# Designing a minibinder against a Thermoproteaceae DUF86 protein

The target was a DUF86 domain-containing protein from Thermoproteaceae.

Target sequence: MVSKPYESLSKAEKYAIRYSLIIIAETVSALALHIARRALGAVPQTPTHALRLLRDSGFLSPRECDELERLVKLRNLLAHRYWAVDDRRVYESVKGDFESLLNFLQRLEMLYGI

Starting binder: QVPDFFIEFIDRAQRLIEIKLIEIEYDDDDDDEEKKKLKKEYKKLLKKVKKYTGNDSKLREALENGDPEAFEIFLKTLKMLLKIFLEQ

Predicted complex (target, then binder):
Amino acid sequence: MVSKPYESLSKAEKYAIRYSLIIIAETVSALALHIARRALGAVPQTPTHALRLLRDSGFLSPRECDELERLVKLRNLLAHRYWAVDDRRVYESVKGDFESLLNFLQRLEMLYGI
Amino acid sequence: QVPDFFIEFIDRAQRLIEIKLIEIEYDDDDDDEEKKKLKKEYKKLLKKVKKYTGNDSKLREALENGDPEAFEIFLKTLKMLLKIFLEQ
Repeated sequence: MVSKPYESLSKAEKYAIRYSLIIIAETVSALALHIARRALGAVPQTPTHALRLLRDSGFLSPRECDELERLVKLRNLLAHRYWAVDDRRVYESVKGDFESLLNFLQRLEMLYGI
Repeated sequence: QVPDFFIEFIDRAQRLIEIKLIEIEYDDDDDDEEKKKLKKEYKKLLKKVKKYTGNDSKLREALENGDPEAFEIFLKTLKMLLKIFLEQ
């Protein structure tokens, strides 16, 4: 089913989208740190560093790494409540990044036999 | 060194799965094969999640040790959340 256009969403749905984006980005950050630590034996200092280690090791393509880094940076922007943030633009700009995230998760499931 | 967010996420996941199962069961459409598949997947994931909810030390230990089941729960729960988000 195709997602609704942003303009047809209620205020409550729009706030839920913002909160969901923050949660997803935080989870990507935690997952990247965890995988880098456990699978690579690394001790990354930041989620961005972890994502780049995953790229260098072949877990992520360069494109996937860039898109996941964008999600991590988005979390910082949304969590700090920048006045200039337009949630509509944010929602529309990240839909494609979620496809890459889904593909990455599917590859991890296959890699770990789950 | 497992972030507290992982623990909170798993606790929230149980509630989200339970709510989605209630929604699916309330919408009595027996002809929807995709809904039947989704219901089966959510029930399976719920069983696995329940092993860890309310036992933070067990979940922390499993994740730190690289337990495949704990990792599977995390990945599948994140995938579920992402699919729910994309449906909105």

All structures and binding effects described here were computed, not observed in experiments.

## Variant 1

The binder's fourth helix received two substitutions, glutamate 72 to aspartate and leucine 82 to threonine. The starting design had no reliable placement on the target, so neither residue had known partners. The variant scored below it. Its own placement was also uncertain, leaving no contacts to explain the drop.

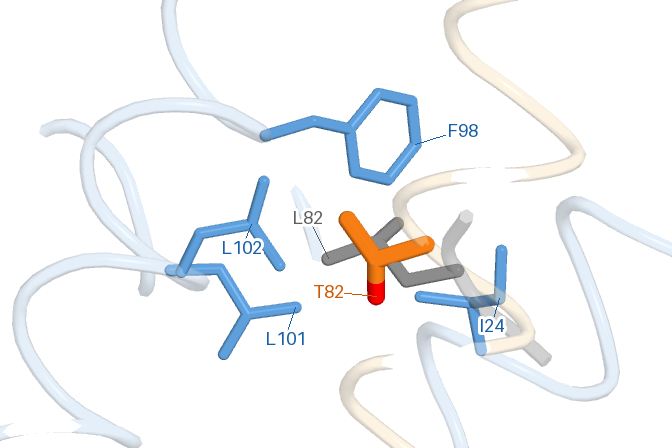
Leucine 82 to threonine near target Ile24, Phe98, Leu101 and Leu102, with the old side chain gray, the new one orange and the target's residues blue. Dashes in these pictures mark polar contacts in a single prediction; the description keeps to bonds found in a majority of the models.

## Variant 2

In the same helix, glutamate 72 to glutamine came with leucine 75 to alanine and glutamate 87 to leucine, again with no known contacts. The calculation disfavored the combination. It too failed to dock convincingly, and the starting design remained the incumbent.

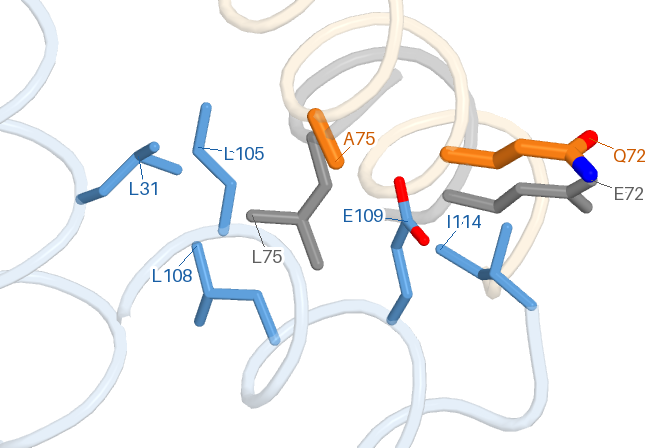
Leucine 75 to alanine and glutamate 72 to glutamine, with target Leu31, Leu105 and Ile114.

## Variant 3

Next came phenylalanine 74 to leucine and leucine 75 to isoleucine, fourth-helix neighbors without established partners. This variant was predicted to bind better and became the incumbent.

A defined interface appeared. Binder Leu74 rested on target Thr27 and Leu31, while Ile75 met target Leu31, Leu105, Leu108 and Glu109. These aliphatic shapes may have fitted the largely hydrophobic surface more closely, though neither substitution was tested alone.

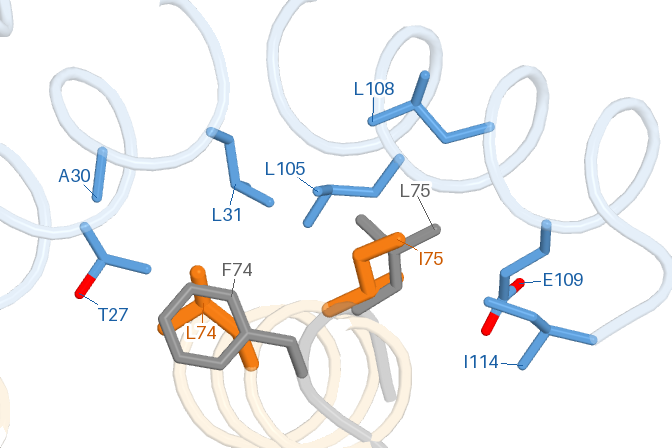
Leucine 75 to isoleucine and phenylalanine 74 to leucine, with target Thr27, Leu31, Leu105 and Leu108.

## Variant 4

This variant combined leucine 78 to alanine, leucine 82 to isoleucine and glutamine 88 to histidine. Leu78 had touched target Ile24, Thr27, Leu101 and Leu105, and Leu82 target Ile24, Phe98, Leu101 and Leu102. The terminal Gln88 had contacted target Met1 and Ser3.

It scored level with the incumbent and was set aside. Ala78 reached only Thr27, Ile82 kept leucine's partners, and His88 moved to target Tyr91. New packing by binder Lys79 and Phe85 may have offset alanine's lost contacts.

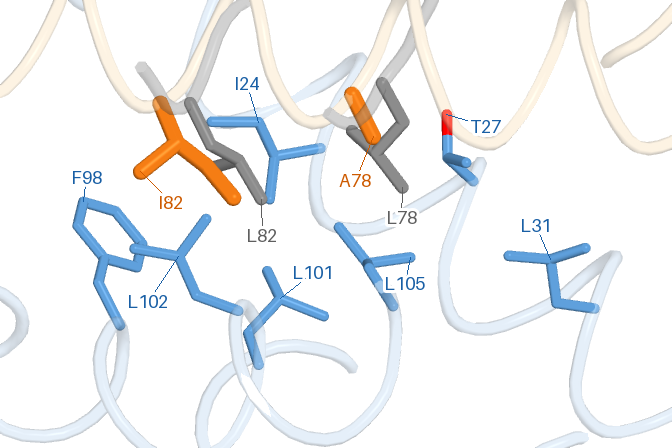
Leucine 82 to isoleucine and leucine 78 to alanine, with target Ile24, Thr27, Phe98 and Leu101.

## Variant 5

The substitutions were arginine 12 to lysine, glutamate 72 to threonine and leucine 78 to tyrosine. Arg12, in the first helix, had hydrogen-bonded to target Tyr19 and leaned on Ile23. Glu72 had touched target Ile114, and Leu78 the patch around target Ile24 and Leu105.

The variant was predicted to bind worse. No dependable pose remained. Placing tyrosine's hydroxyl among nonpolar residues was one possible cost.

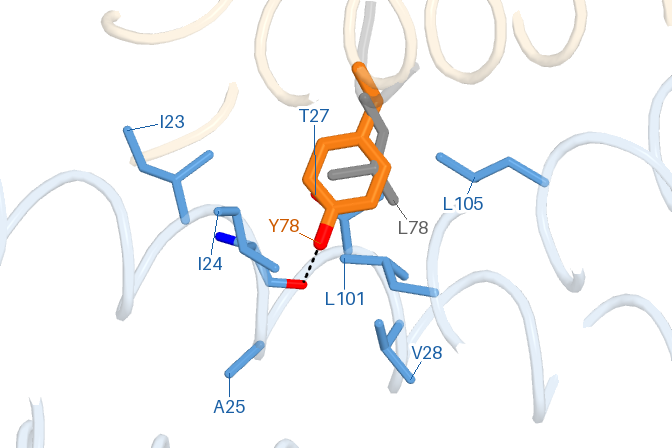
Leucine 78 to tyrosine, with target Ile24, Thr27, Leu101 and Leu105.

## Variant 6

Lysine 76 to glutamate was paired with glutamine 88 to asparagine. Lys76 had lain against target Ile114, and Gln88 against the target's N-terminus. The variant was far less likely to bind, by the model. Its placement became uncertain, perhaps because Glu76 brought negative charge near target Glu109.

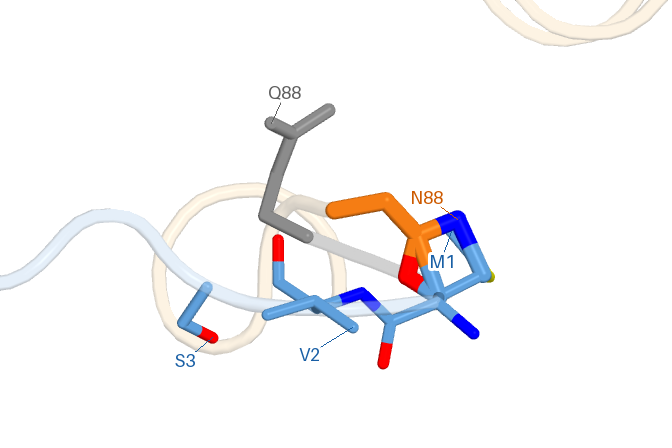
Glutamine 88 to asparagine, with target Met1, Val2 and Ser3.

## Variant 7

Lysine 76 to glutamine accompanied leucine 81 to tyrosine, replacing residues that had touched target Ile114 and Ile24, respectively. Predicted binding was essentially unchanged, and the incumbent stayed. Gln76 hydrogen-bonded to target Glu109, while Tyr81 only grazed target Ile23. Gains and losses may have canceled.

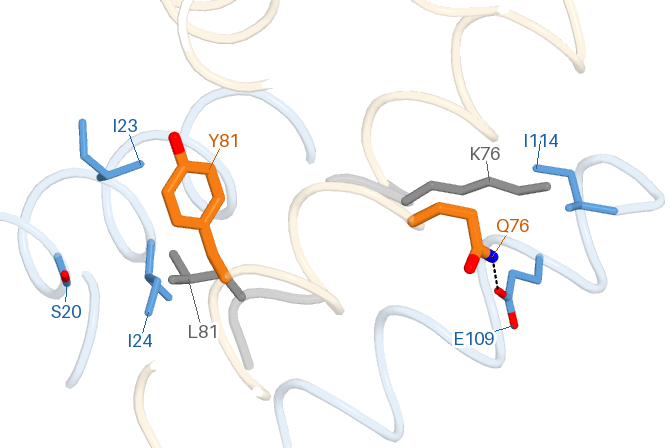
Leucine 81 to tyrosine and lysine 76 to glutamine, with target Ile23, Ile24, Glu109 and Ile114.

## Variant 8

Leucine 78 to tyrosine returned, alongside leucine 81 to histidine and phenylalanine 85 to isoleucine. All three original residues had touched target Ile24, and Phe85 had also reached target Val2, Ser20 and Phe98. The set was predicted to destabilize the complex. The pose was lost, plausibly because so much packing around one target residue changed at once.

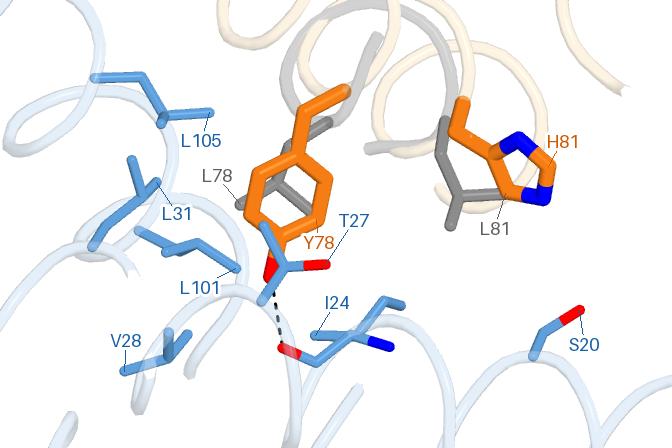
Leucine 78 to tyrosine and leucine 81 to histidine, with target Ser20, Ile24 and Leu101.

## Variant 9

Phenylalanine 5 to valine, in the first helix, joined leucine 63 to valine, in the third. Phe5 had covered target Glu26 and Ala30, and Leu63 had touched target His34. The calculation showed no real preference, so neither was kept. Val5 retained only Ala30 and Val63 brushed His34, but new contacts from binder Phe9 and Leu16 may have compensated.

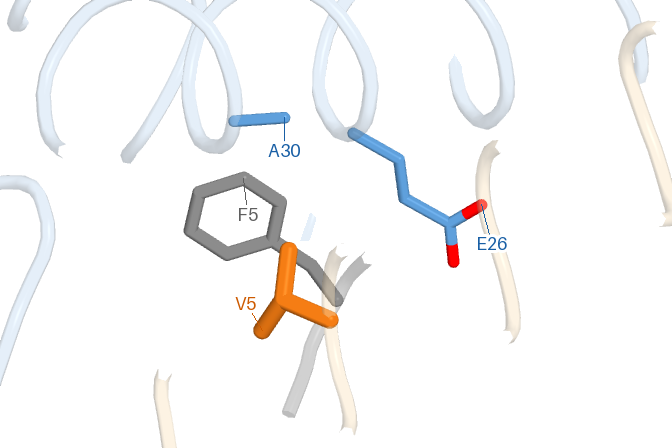
Phenylalanine 5 to valine, with target Glu26 and Ala30 and the old binder overlaid on the new pose.

## Variant 10

Glutamate 72 to asparagine was combined with lysine 83 to glutamate. Glu72 had rested on target Ile114, while Lys83 had no consistent partner. The variant scored far below the incumbent. It could not be placed reliably, and the modest original contacts did not explain so large a drop.

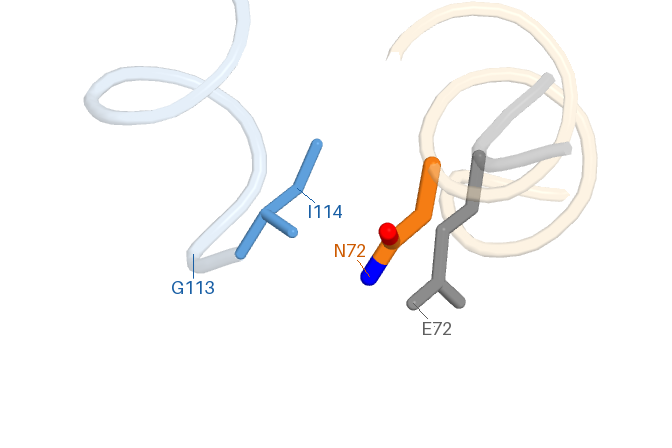
Glutamate 72 to asparagine, with target Gly113 and Ile114.

## Variant 11

Leucine 82 to isoleucine came with leucine 86 to asparagine. Both leucines had touched target Phe98, with Leu82 also reaching Ile24, Leu101 and Leu102. The variant was about as likely to bind, by the model, and was not adopted. Ile82 kept all but Ile24, and Asn86 formed a backbone hydrogen bond with target Met1, suggesting that the helix end could accommodate a polar residue.

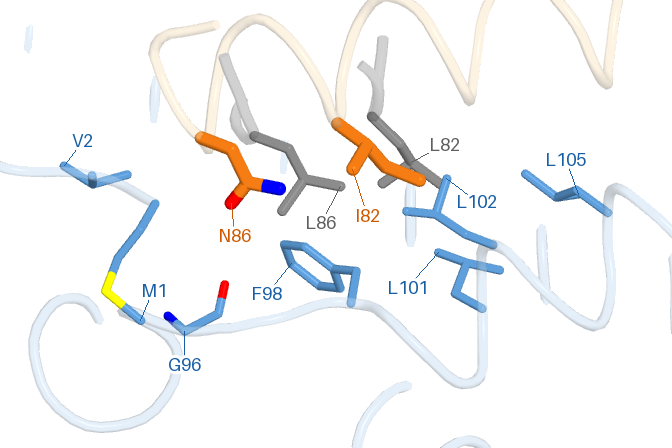
Leucine 82 to isoleucine and leucine 86 to asparagine, with target Met1, Phe98, Leu101 and Leu102.

## Variant 12

Here the substitutions were leucine 63 to glutamate and leucine 82 to tyrosine. Leu63 had met target His34, and Leu82 the hydrophobic cluster around target Phe98. The calculation disfavored the pair. No trustworthy pose emerged, and tyrosine may have been too bulky for that cluster.

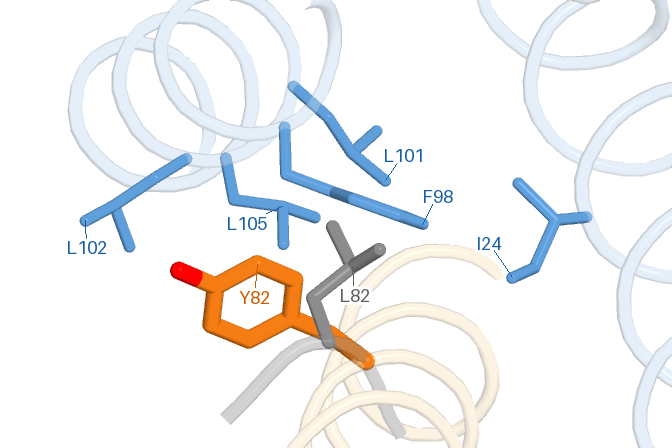
Leucine 82 to tyrosine, with target Ile24, Phe98, Leu101 and Leu102.

## Variant 13

This variant carried glutamate 72 to tyrosine and isoleucine 75 to tyrosine. Glu72 had touched target Ile114, and Ile75 had nestled among target Leu31, Leu105, Leu108 and Glu109. It was predicted to bind much worse. The defined interface disappeared, possibly because a ring could not fit isoleucine's space.

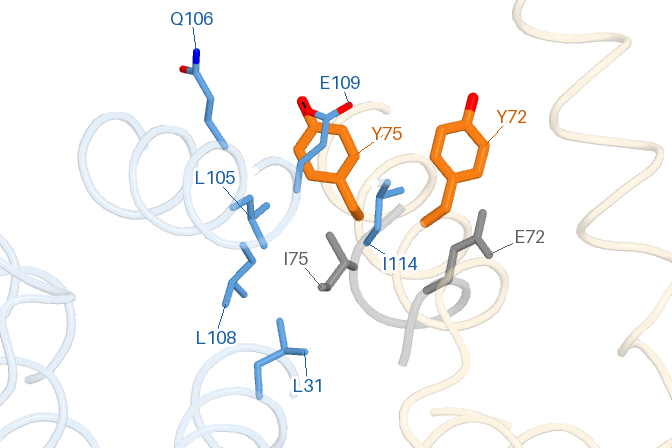
Isoleucine 75 to tyrosine and glutamate 72 to tyrosine, with target Leu31, Leu105, Leu108 and Ile114.

## Variant 14

Lysine 76 to leucine, leucine 82 to phenylalanine and leucine 86 to methionine came together. Lys76 had contacted target Ile114, and both leucines target Phe98. The trio was predicted to destabilize the complex severely. Docking became unreliable, and although no substitution was isolated, a second setback with an aromatic at 82 suggested crowding.

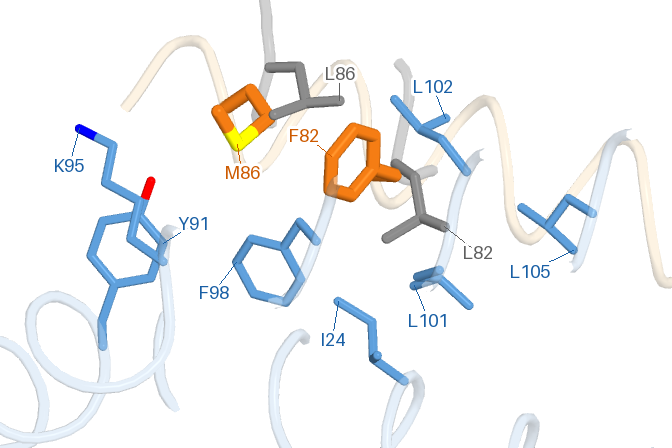
Leucine 82 to phenylalanine and leucine 86 to methionine, with target Phe98, Leu101 and Leu102.

## Variant 15

Leucine 74 to methionine and leucine 78 to phenylalanine joined lysine 83 to glutamate. Leu74 had touched target Thr27 and Leu31, Leu78 the patch around target Ile24, and Lys83 nothing steadily. The variant scored about even, leaving the incumbent in place.

Met74 kept Leu31, Phe78 added Leu31 to leucine's partners, and Glu83 skimmed target Leu102. A ring thus seemed to fit at 78, hinting that tyrosine's hydroxyl or its companion substitutions had been the earlier problem. Tolerance of Glu83 likewise cast suspicion on Asn72 in variant 10.

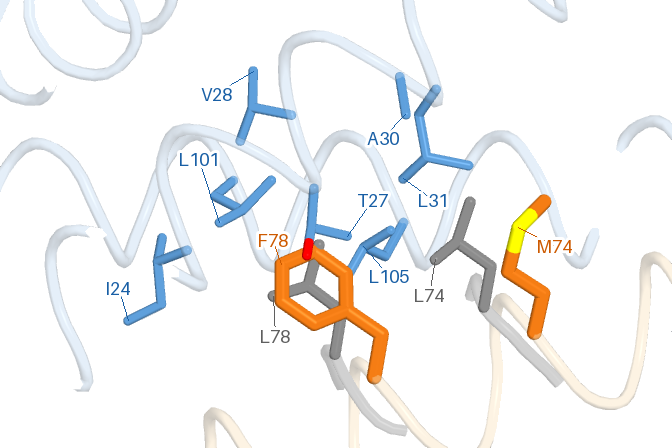
Leucine 78 to phenylalanine and leucine 74 to methionine, with target Ile24, Thr27, Leu31 and Leu105.

## Variant 16

Glutamate 72 to isoleucine and glutamine 88 to isoleucine replaced residues that had touched the target's two ends, Ile114 and Met1. The variant was less likely to bind, by the model. It lacked a clear pose, and these exposed positions may have been poor sites for hydrophobic side chains.

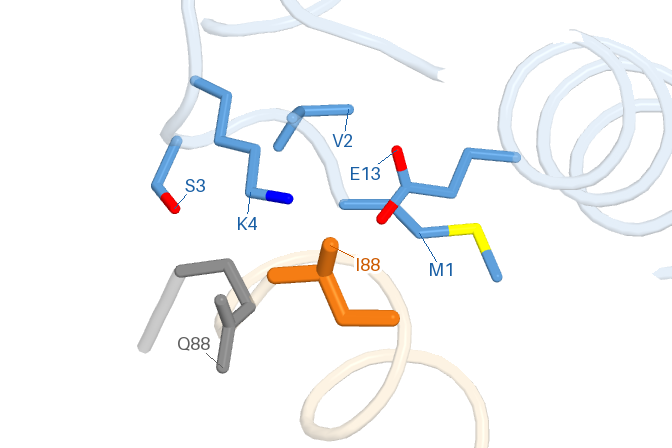
Glutamine 88 to isoleucine, with target Met1, Val2 and Ser3.

## Variant 17

This variant combined phenylalanine 9 to leucine, leucine 81 to glutamate and leucine 82 to isoleucine. Phe9 had grazed target Ile23 and Thr27, Leu81 had touched target Ile24, and Leu82 the cluster around target Phe98. The calculation strongly favored it, making it the incumbent.

Leu9 remained peripheral, Glu81 lay against both Ile23 and Ile24, and Ile82 held Phe98, Leu101 and Leu102. Binder Phe5 gained target Ile23 and Thr27, and Glu8 gained packing on target Tyr19. A smaller residue at 9 may have let the first helix settle closer, while glutamate could pack its carbons and leave its charge in water. Ile82 had appeared in two neutral variants, so it probably did not act alone.

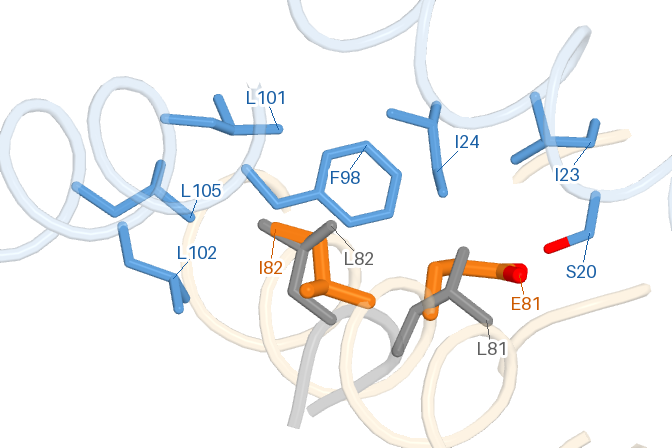
Leucine 82 to isoleucine and leucine 81 to glutamate, with target Ile23, Ile24, Phe98 and Leu102.

## Variant 18

Glutamate 8 to glutamine came with glutamate 64 to alanine and asparagine 65 to phenylalanine. Glu8 had packed against target Tyr19 and hydrogen-bonded to it, while the other two, in the third helix, had brushed the area around target Arg38.

The variant scored below the incumbent. Gln8 kept the hydrogen bond but lost the packing, and Ala64 and Phe65 made only glancing contact. Removing negative charge near target Arg37 and Arg38 may also have hurt.

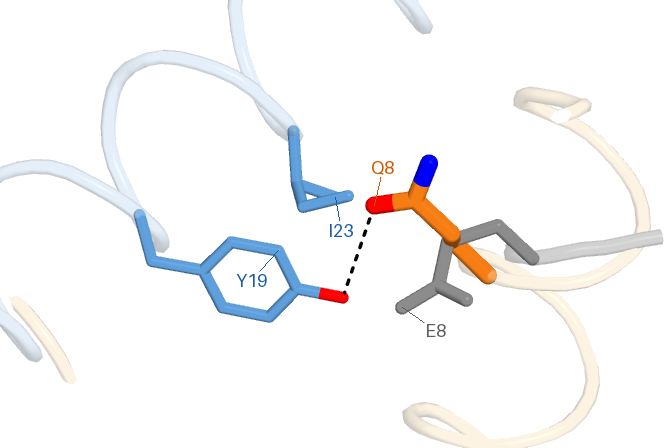
Glutamate 8 to glutamine, with target Tyr19 and Ile23.

## Variant 19

The substitutions were phenylalanine 5 to lysine, isoleucine 75 to valine and glutamate 81 to valine. Phe5 had covered target Ile23, Glu26 and Thr27, Ile75 the site around target Leu31 and Leu108, and Glu81 target Ile23 and Ile24.

The variant was predicted to bind far worse. Lys5 only grazed Glu26, Val75 lost Leu31 and Leu108 while gaining target Ile114, and Val81 lost Ile23. Thinner packing at all three sites was the likely cause.

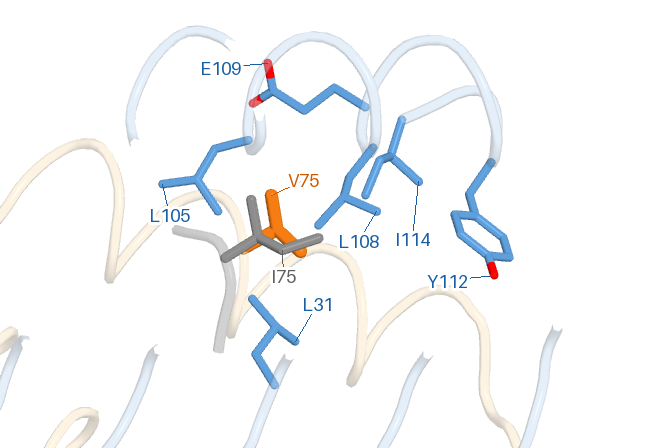
Isoleucine 75 to valine, with target Leu31, Leu105, Leu108 and Ile114.

## What this target wants from a binder

The best design was variant 17, which scored far above the start and had a confidently modelled interface. It carried Leu74 and Ile75 from variant 3, plus Leu9, Glu81 and Ile82.

Final binder: QVPDFFIELIDRAQRLIEIKLIEIEYDDDDDDEEKKKLKKEYKKLLKKVKKYTGNDSKLREALENGDPEAFEILIKTLKMEIKIFLEQ

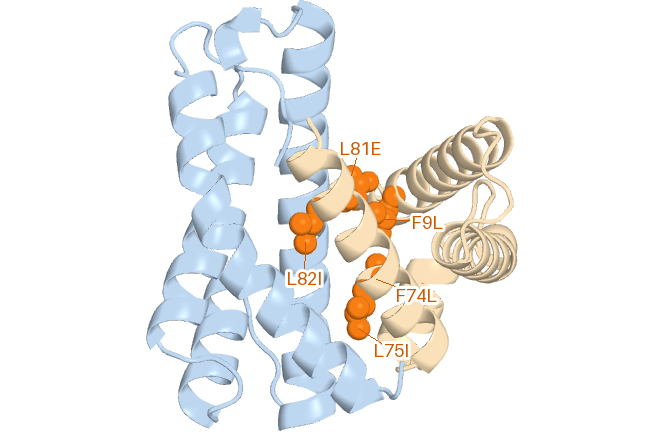
The final complex, with the target pale blue, the binder pale orange and side chains that differ from the start as orange spheres.

The predictions favored a hydrophobic stripe along the binder's fourth helix. Aliphatic Leu74, Ile75, Leu78 and Ile82 covered the target's surface from Ile24 and Leu31 across to Phe98 and Leu105. Aromatics flanked them, with Phe71 against target His34, Ile35, Arg38 and Tyr112, and Phe85 against target Ile17, Leu21, Tyr91 and Phe98.

At the edges, the calculation favored long polar side chains: Glu8 and Arg12 on target Tyr19, Glu81 on target Ile23 and Ile24, and Lys79 in a salt bridge with target Glu109. Binder Phe5 added cover over target Ile23 and Thr27.

The predictions argued against replacing Glu72 or Ile75, placing tyrosine at 78, or putting an aromatic at 82. Every such variant scored worse, although each carried other substitutions that could have shared the blame.